The target is DNA-directed RNA polymerases I, II, and III subunit RPABC3, from Blastocystis.

Target sequence: MSDSPILFEEIFEVRSVNPDGKAFEKVTRFAATSVTYGMDMLIDINTDIYPLKGTDRFSLVLASKLYKDNRPDPGVYMDYSKEHTLLDDYDYCMHGKVFKYQYKDDGKVLIYVSYGGLLMSLEGELKHIEKVKYGDRIYCLIRVIN

Starting minibinder: MSEKLKGMYLSKENEDGKPYVFASDYADEKVEEKLKEIEKNHSDASDSEQFQILREFSTEVYEEVMEELEKQ

The predicted pose of the binder on its target:
């Protein structure tokens, strides 16, 4: 039995910045579309820490754990500095909970995640995101690739 | 320490200097509760409109938790 930590992996292109016209000092909302699967995303980023720009493309992973081996996610703070984990492959990470999972017509789904209050909505074909379930606690990992 | 920080995952810069954003179970629970309230009080609004209404609250909770963490 092999349990990959990766639940979803895709490249996104930013389409607009703060599309609702609201701006916060340290938090920016990006509207992005996926390169491969045609999914639509809104995502809140702490741009004081990670200055994602409106012209960026980025790799995004949703993962159940940061360990690359079969160890389960511990569910608490860990010092990951002494070993190689998914954190070593990405530049920005946030952890949160899937709090909405709505099936739509035509095999599509709408998913909301809260990462400590930073929100993500992801909408598209269920077959591409089916490993993510309502109530899951997940990591979102981002690396700009341009 | 603070109940707002209970059950948190904290990302630290590793040896490569990569910054990570923290997690807050407290904030996630508050956001989920708020969505239920919005769905009840704004039942005629679309999913997109409800998500937009949620943003201001969720951002405020995030900022409050970050401020509490920075006091550590």
């Amino acid at each position: 039995m092999s349990d990959s930590p990766i639940l979803f992996e895709e490249i996104f292109e930013v389409r607009s910045v703060n599309p609702d016209g609201k701006a916060f000092e340290k938090v920016t909302r990006f509207a992005a579309t996926s390169v491969t699967y045609g999914m639509d995303m809104l995502i809140d980023i702490n741009t004081d820490i990670y200055p994602l720009k409106g012209t960026d493309r980025f790799s995004l992973v949703l993962a159940s754990k940061l360990y690359k081996d079969n160890r389960p996610d511990p569910g608490v703070y860990m010092d990951y500095s002494k070993e190689h984990t998914l954190l070593d492959d990405y530049d920005y990470c946030m952890h949160g909970k899937v709090f909405k999972y709505q099936y739509k017509d035509d095999g599509k789904v709408l998913i909301y995640v809260s990462y400590g209050g930073l929100l993500m909505s992801l909408e598209g074909e269920l077959k591409h995101i089916e490993k993510v379930k309502y109530g899951d606690r997940i990591y979102c990992l981002i690396r700009v690739i341009n | 320490m603070s109940e707002k920080l209970k059950g948190m995952y904290l990302s630290k810069e590793n040896e490569d200097g990569k910054p990570y954003v923290f997690a807050s179970d407290y904030a996630d629970e508050k956001v989920e509760e708020k969505l239920k309230e919005i769905e009840k009080n704004h039942s005629d609004a679309s999913d997109s409109e409800q998500f937009q209404i949620l943003r201001e609250f969720s951002t405020e909770v995030y900022e409050e938790v970050m401020e509490e963490l920075e006091k550590q």

All the structures and binding changes here are computed, and none has been confirmed by measurement.

p.Lys12Gln has no predicted effect on binding. The binder's Lys12 sits in a loop and only grazes the target's Tyr77, as does the glutamine, so the charge seems to contribute little. The starting design remains the baseline.

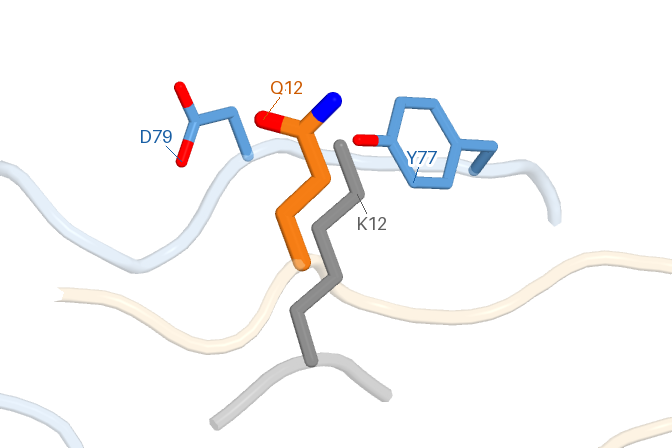
p.Lys12Gln near target Tyr77 and Asp79, with the old side chain gray, the new one orange and target residues blue. These views use one predicted model apiece and draw its polar contacts as dashes; the text follows the consensus of the predictions, so the two can differ.

Here p.Ser58Val lowers predicted binding. Ser58, in the binder's second helix, hydrogen-bonds to the backbone of target Gly117 and rests against Gly117 and Leu119. Valine keeps only the Leu119 contact, and nearby binder Arg55 loses hydrogen bonds too. A branched side chain may be awkward this close to the target's backbone. The mutation is dropped.

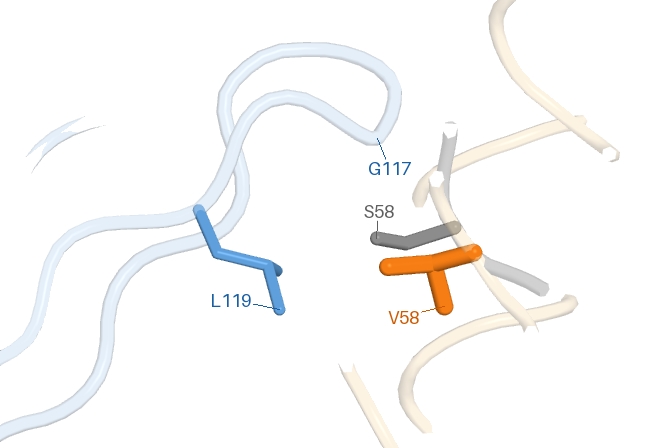
p.Ser58Val beside target Gly117 and Leu119.

The pair p.Tyr9His and p.Leu10Asp is binding-neutral in the prediction. Both are in the binder's first strand. Tyr9 lies against target Val76 and His95, whereas histidine only brushes Tyr77. Asp10 keeps the contact that leucine makes with target Tyr77. Losing the tyrosine's packing has no evident net cost in this combination, and the baseline stays.

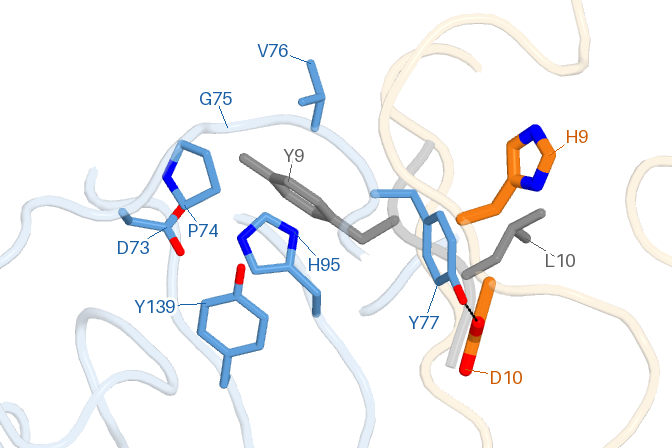
p.Tyr9His and p.Leu10Asp with target residues including Val76, Tyr77 and His95.

The double mutant carrying p.Ala23Gly and p.Leu35Phe is expected to bind the target more avidly than the baseline. In the binder's first helix, Phe35 meets the same target residues as leucine, Phe99, Lys100 and Tyr112, and its larger ring may fill that aromatic patch better. In the second strand, glycine gives up most of alanine's contact with target His95, while neighboring binder Phe22 gains a backbone hydrogen bond to target Cys93. That could mean closer strand pairing. Salt bridges from the binder to target Lys100 and Lys22 are lost along the way. Neither mutation is tested alone, so the credit cannot be divided, and both enter the baseline.

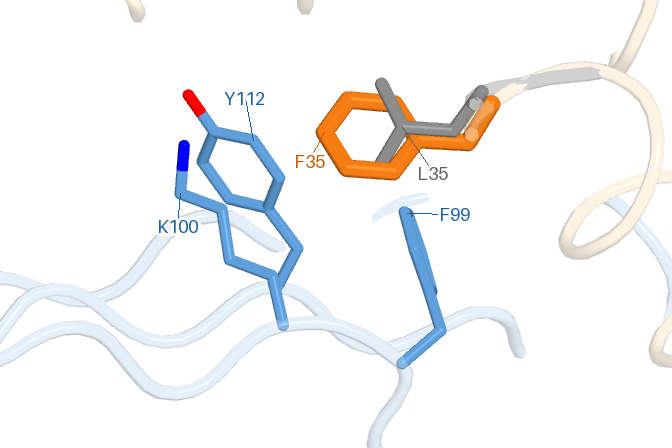
p.Leu35Phe against target Phe99, Lys100 and Tyr112.

Once p.Arg55Tyr is in the sequence, predicted affinity is about unchanged. Arg55, in the binder's second helix, forms salt bridges with target Asp20 and Asp44 and a hydrogen bond with Asn18, but also sits near the positive Arg29. Tyrosine loses those bonds and lies against target Phe24, Arg29 and Asp44. Relief from the charge repulsion may offset the lost attraction. Arginine stays.

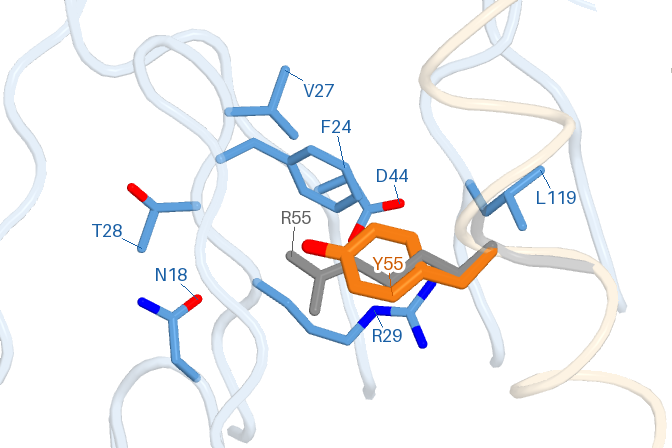
p.Arg55Tyr among target residues including Asn18, Phe24, Arg29 and Asp44.

p.Asp25Pro improves predicted binding. Asp25, at the start of the binder's first helix, makes a salt bridge with target Arg137, which proline hardly reaches, so the direct contacts do not explain the gain. Proline often suits the first turn of a helix and may steady the junction with the preceding strand. Contacts nearby also shift: binder Tyr9 picks up target Tyr139, binder Tyr20 meets target Tyr92, and binder Val21 trades target Tyr139 for Tyr77. Pro25 joins the baseline.

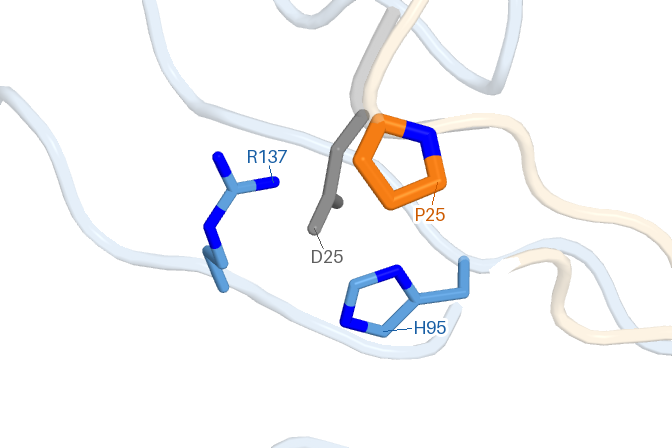
p.Asp25Pro near target His95 and Arg137.

Here p.Glu32Gln keeps predicted binding steady. Glu32, in the binder's first helix, pairs with the charge of target Lys97 and leans on Phe99. Glutamine keeps the Phe99 contact and hydrogen-bonds to Lys97 and Tyr134, so a neutral polar group appears to serve as well as the salt bridge. The baseline is unchanged.

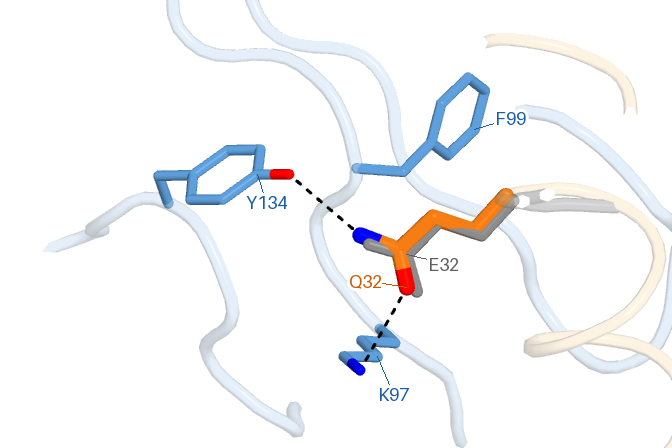
p.Glu32Gln with target Lys97, Phe99 and Tyr134.

Combining p.Ala27Glu with p.Phe51Met is a large loss for predicted binding. Phe51, in the binder's second helix, nestles among target Arg29, Leu42, Tyr112, Leu119, Met120 and Ser121. Methionine no longer reaches Arg29, Leu42 or Met120. In the first helix, Glu27 touches target Gly116 as alanine does, but brings a charge close to the backbone. Binder Tyr9 also loses its hold on target Gly75 and Val76. The poorly filled pocket is the likeliest cause, though the glutamate could share the blame. Neither mutation is kept.

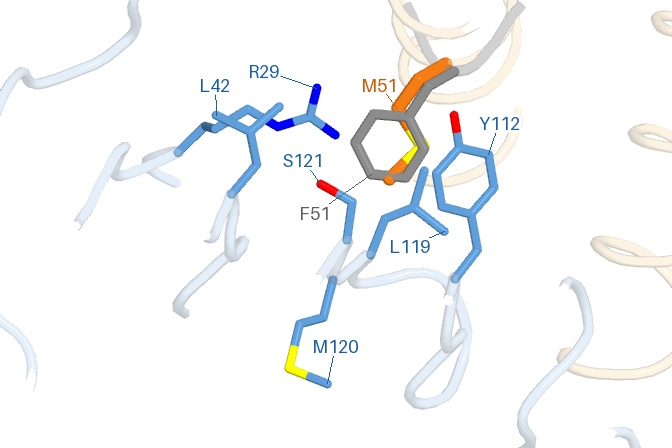
p.Phe51Met within target Arg29, Leu42, Tyr112, Leu119, Met120 and Ser121.

The p.Arg55Met mutant is predicted to bind much as the baseline does. Methionine sheds the arginine's salt bridges and hydrogen bonds, along with its repulsion from target Arg29, yet still lies against Phe24 and Arg29. Taken with the tyrosine variant, this suggests that covering that surface is enough at binder position 55. The baseline keeps Arg55.

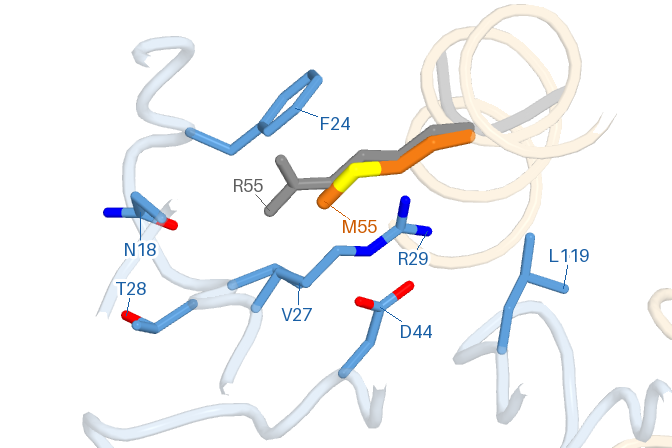
p.Arg55Met with target residues including Phe24, Arg29 and Asp44.

With p.Tyr9Lys and p.Gly23Ser in the sequence, predicted affinity is lower. In the current baseline, binder Tyr9 hydrogen-bonds to the backbone of target Gly75 and Val76 and is surrounded by Val76, Tyr77, His95 and Tyr139. Lysine retains only a glancing contact with Tyr77. Ser23 adds a hydrogen bond to target His95, but binder Tyr20 loses its backbone bond to target Cys93 and its contact with Tyr92. Either the vacated tyrosine site or disturbed strand pairing could be responsible, and both mutations are discarded.

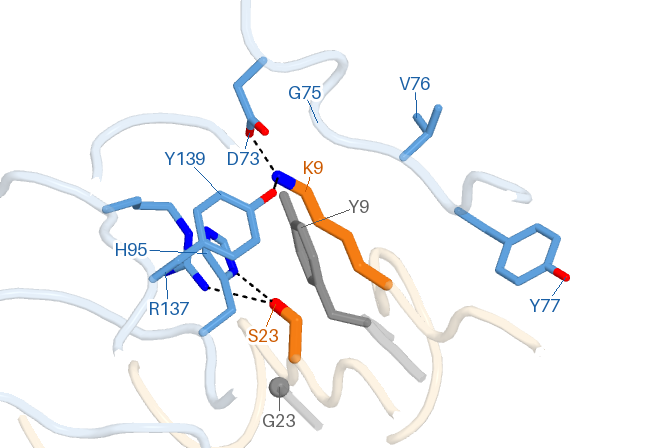
p.Tyr9Lys and p.Gly23Ser near target residues including Gly75, Val76, Tyr77 and His95.

p.Val31Ala has no effect on binding in the prediction. Val31, in the binder's first helix, touches target Phe99 and Ser114, while alanine only skims Ser114. That packing seems dispensable, perhaps because binder Glu32, Phe35 and Leu54 also cover target Phe99. Valine is retained.

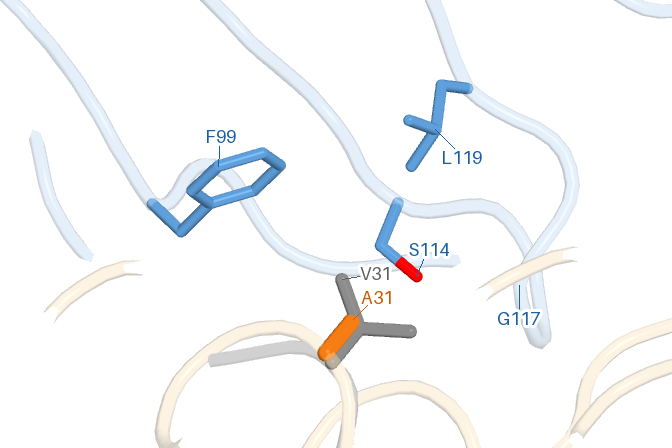
p.Val31Ala near target Phe99, Ser114, Gly117 and Leu119.

Here p.Ser58Ala keeps computed binding steady. Alanine cannot make serine's hydrogen bond to target Gly117, but it still fits against both Gly117 and Leu119. Since valine also lacks that bond and fares worse, small size probably matters more than the hydroxyl. The baseline keeps Ser58.

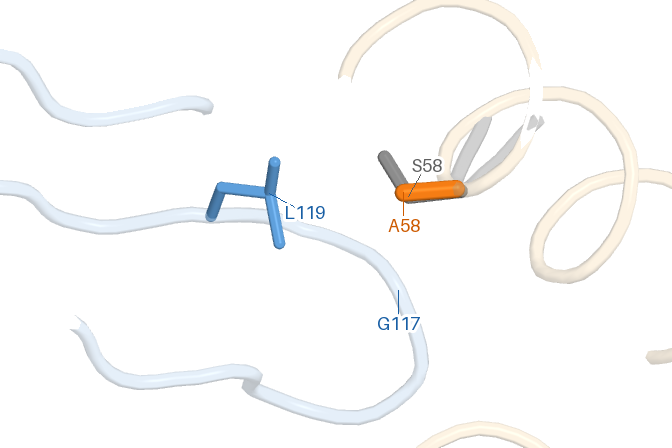
p.Ser58Ala beside target Gly117 and Leu119.

p.Tyr9Lys together with p.Gln52Lys is a predicted loss for binding. This time Lys9 finds a salt bridge with target Asp73 and a hydrogen bond with Tyr139, and touches Gly75 and His95. It still lacks tyrosine's backbone hydrogen bonds and its packing with Val76 and Tyr77. In the binder's second helix, Lys52 turns glutamine's hydrogen bond with target Asp20 into a salt bridge, while binder Arg55 loses its own bridge to that aspartate. The new charge pairs apparently fail to repay what is displaced, and the variant is set aside.

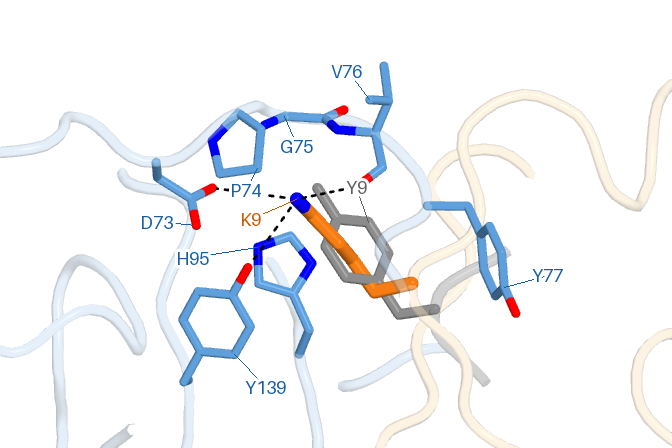
p.Tyr9Lys with target residues including Asp73, Gly75, His95 and Tyr139.

The mutant with p.Gln52Asn and p.Thr59Val is expected to bind about as well as the baseline. Both sit in the binder's second helix. The shorter Asn52 hydrogen-bonds to target Arg29 in place of Asp20, and Val59, similar in shape to threonine, keeps the contact with target Phe24. These look like even trades, and neither is carried forward.

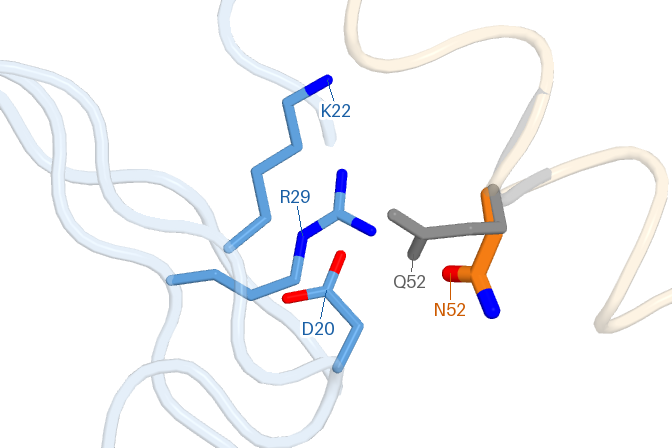
p.Gln52Asn near target Asp20, Lys22 and Arg29.

Once p.Arg55Phe and p.Ser58Arg are in the sequence, predicted affinity is lower. Phe55 loses arginine's polar bonds but stays against target Phe24 and Arg29, much like the tolerated tyrosine and methionine. That points suspicion at Arg58, although it is not tested alone. It gains a salt bridge with target Asp44, but loses the hydrogen bond to Gly117 and puts a positive charge near Arg29. Binder Tyr62 also leaves target Gly117, consistent with crowding. The baseline stands.

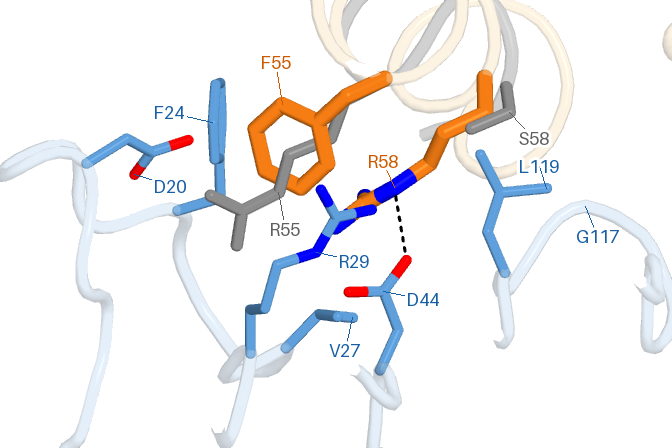
p.Arg55Phe and p.Ser58Arg among target residues including Phe24, Arg29, Asp44 and Gly117.

p.Tyr9Leu with p.Glu32Trp weakens predicted binding. Leucine preserves the tyrosine's packing with target Val76, Tyr77, His95 and Tyr139, but cannot hydrogen-bond to the backbone of Gly75 and Val76. Trp32 stays on target Phe99 and hydrogen-bonds to Tyr134, but abandons Lys97, which both glutamate and glutamine engage. Either missing polar interaction could account for the drop, and neither mutation is adopted.

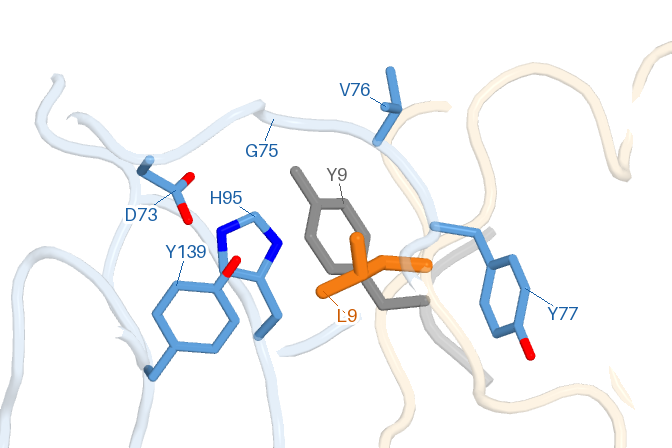
p.Tyr9Leu with target residues including Gly75, Val76, Tyr77, His95 and Tyr139.

The best design overall carries p.Ala23Gly, p.Asp25Pro and p.Leu35Phe. It is predicted to bind far better than the starting design, with a confidently modelled interface.

Final sequence: MSEKLKGMYLSKENEDGKPYVFGSPYADEKVEEKFKEIEKNHSDASDSEQFQILREFSTEVYEEVMEELEKQ

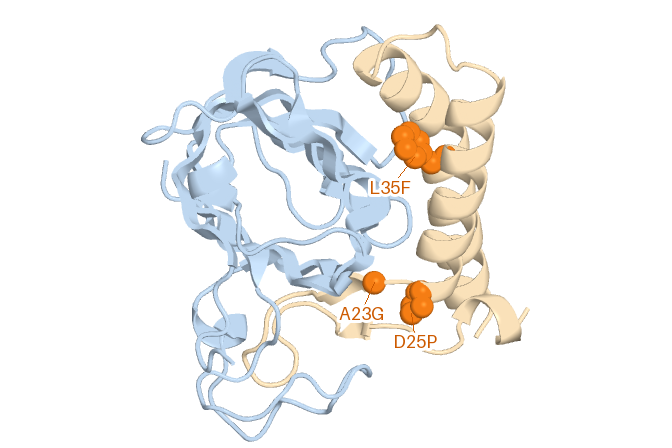
The final complex, with the target pale blue, the binder pale orange and side chains that differ from the start as orange spheres.

For this target, the predictions favor aromatic side chains on its hydrophobic surfaces: binder Phe51 in the pocket around target Leu42, Tyr112 and Leu119, and binder Phe35 against target Phe99 and Tyr112. They also favor Gly23 and Pro25 at the binder's strand-to-helix junction, next to where binder Tyr20 and Phe22 pair with the target backbone at Cys93 and His95. Of these preferences, only the proline is established by a single mutation.

Binder Tyr9 looks worth keeping for both its ring and its hydroxyl, though it is only ever replaced alongside another mutation, and the histidine variant is neutral on the starting design. Binder position 58 appears to need serine or alanine against target Gly117, and position 32 does well with glutamate or glutamine facing target Lys97. Binder Asp28, Asp47 and Tyr62 add polar contacts with target Arg137, Lys100 and Asn46, respectively, but their importance is untested. Binder positions 12, 31, 52, 55 and 59 tolerate some substitution.

The predictions argue against branching or bulk at binder position 58, against thinning the packing at position 51, and against giving up a snug fit for an extra salt bridge.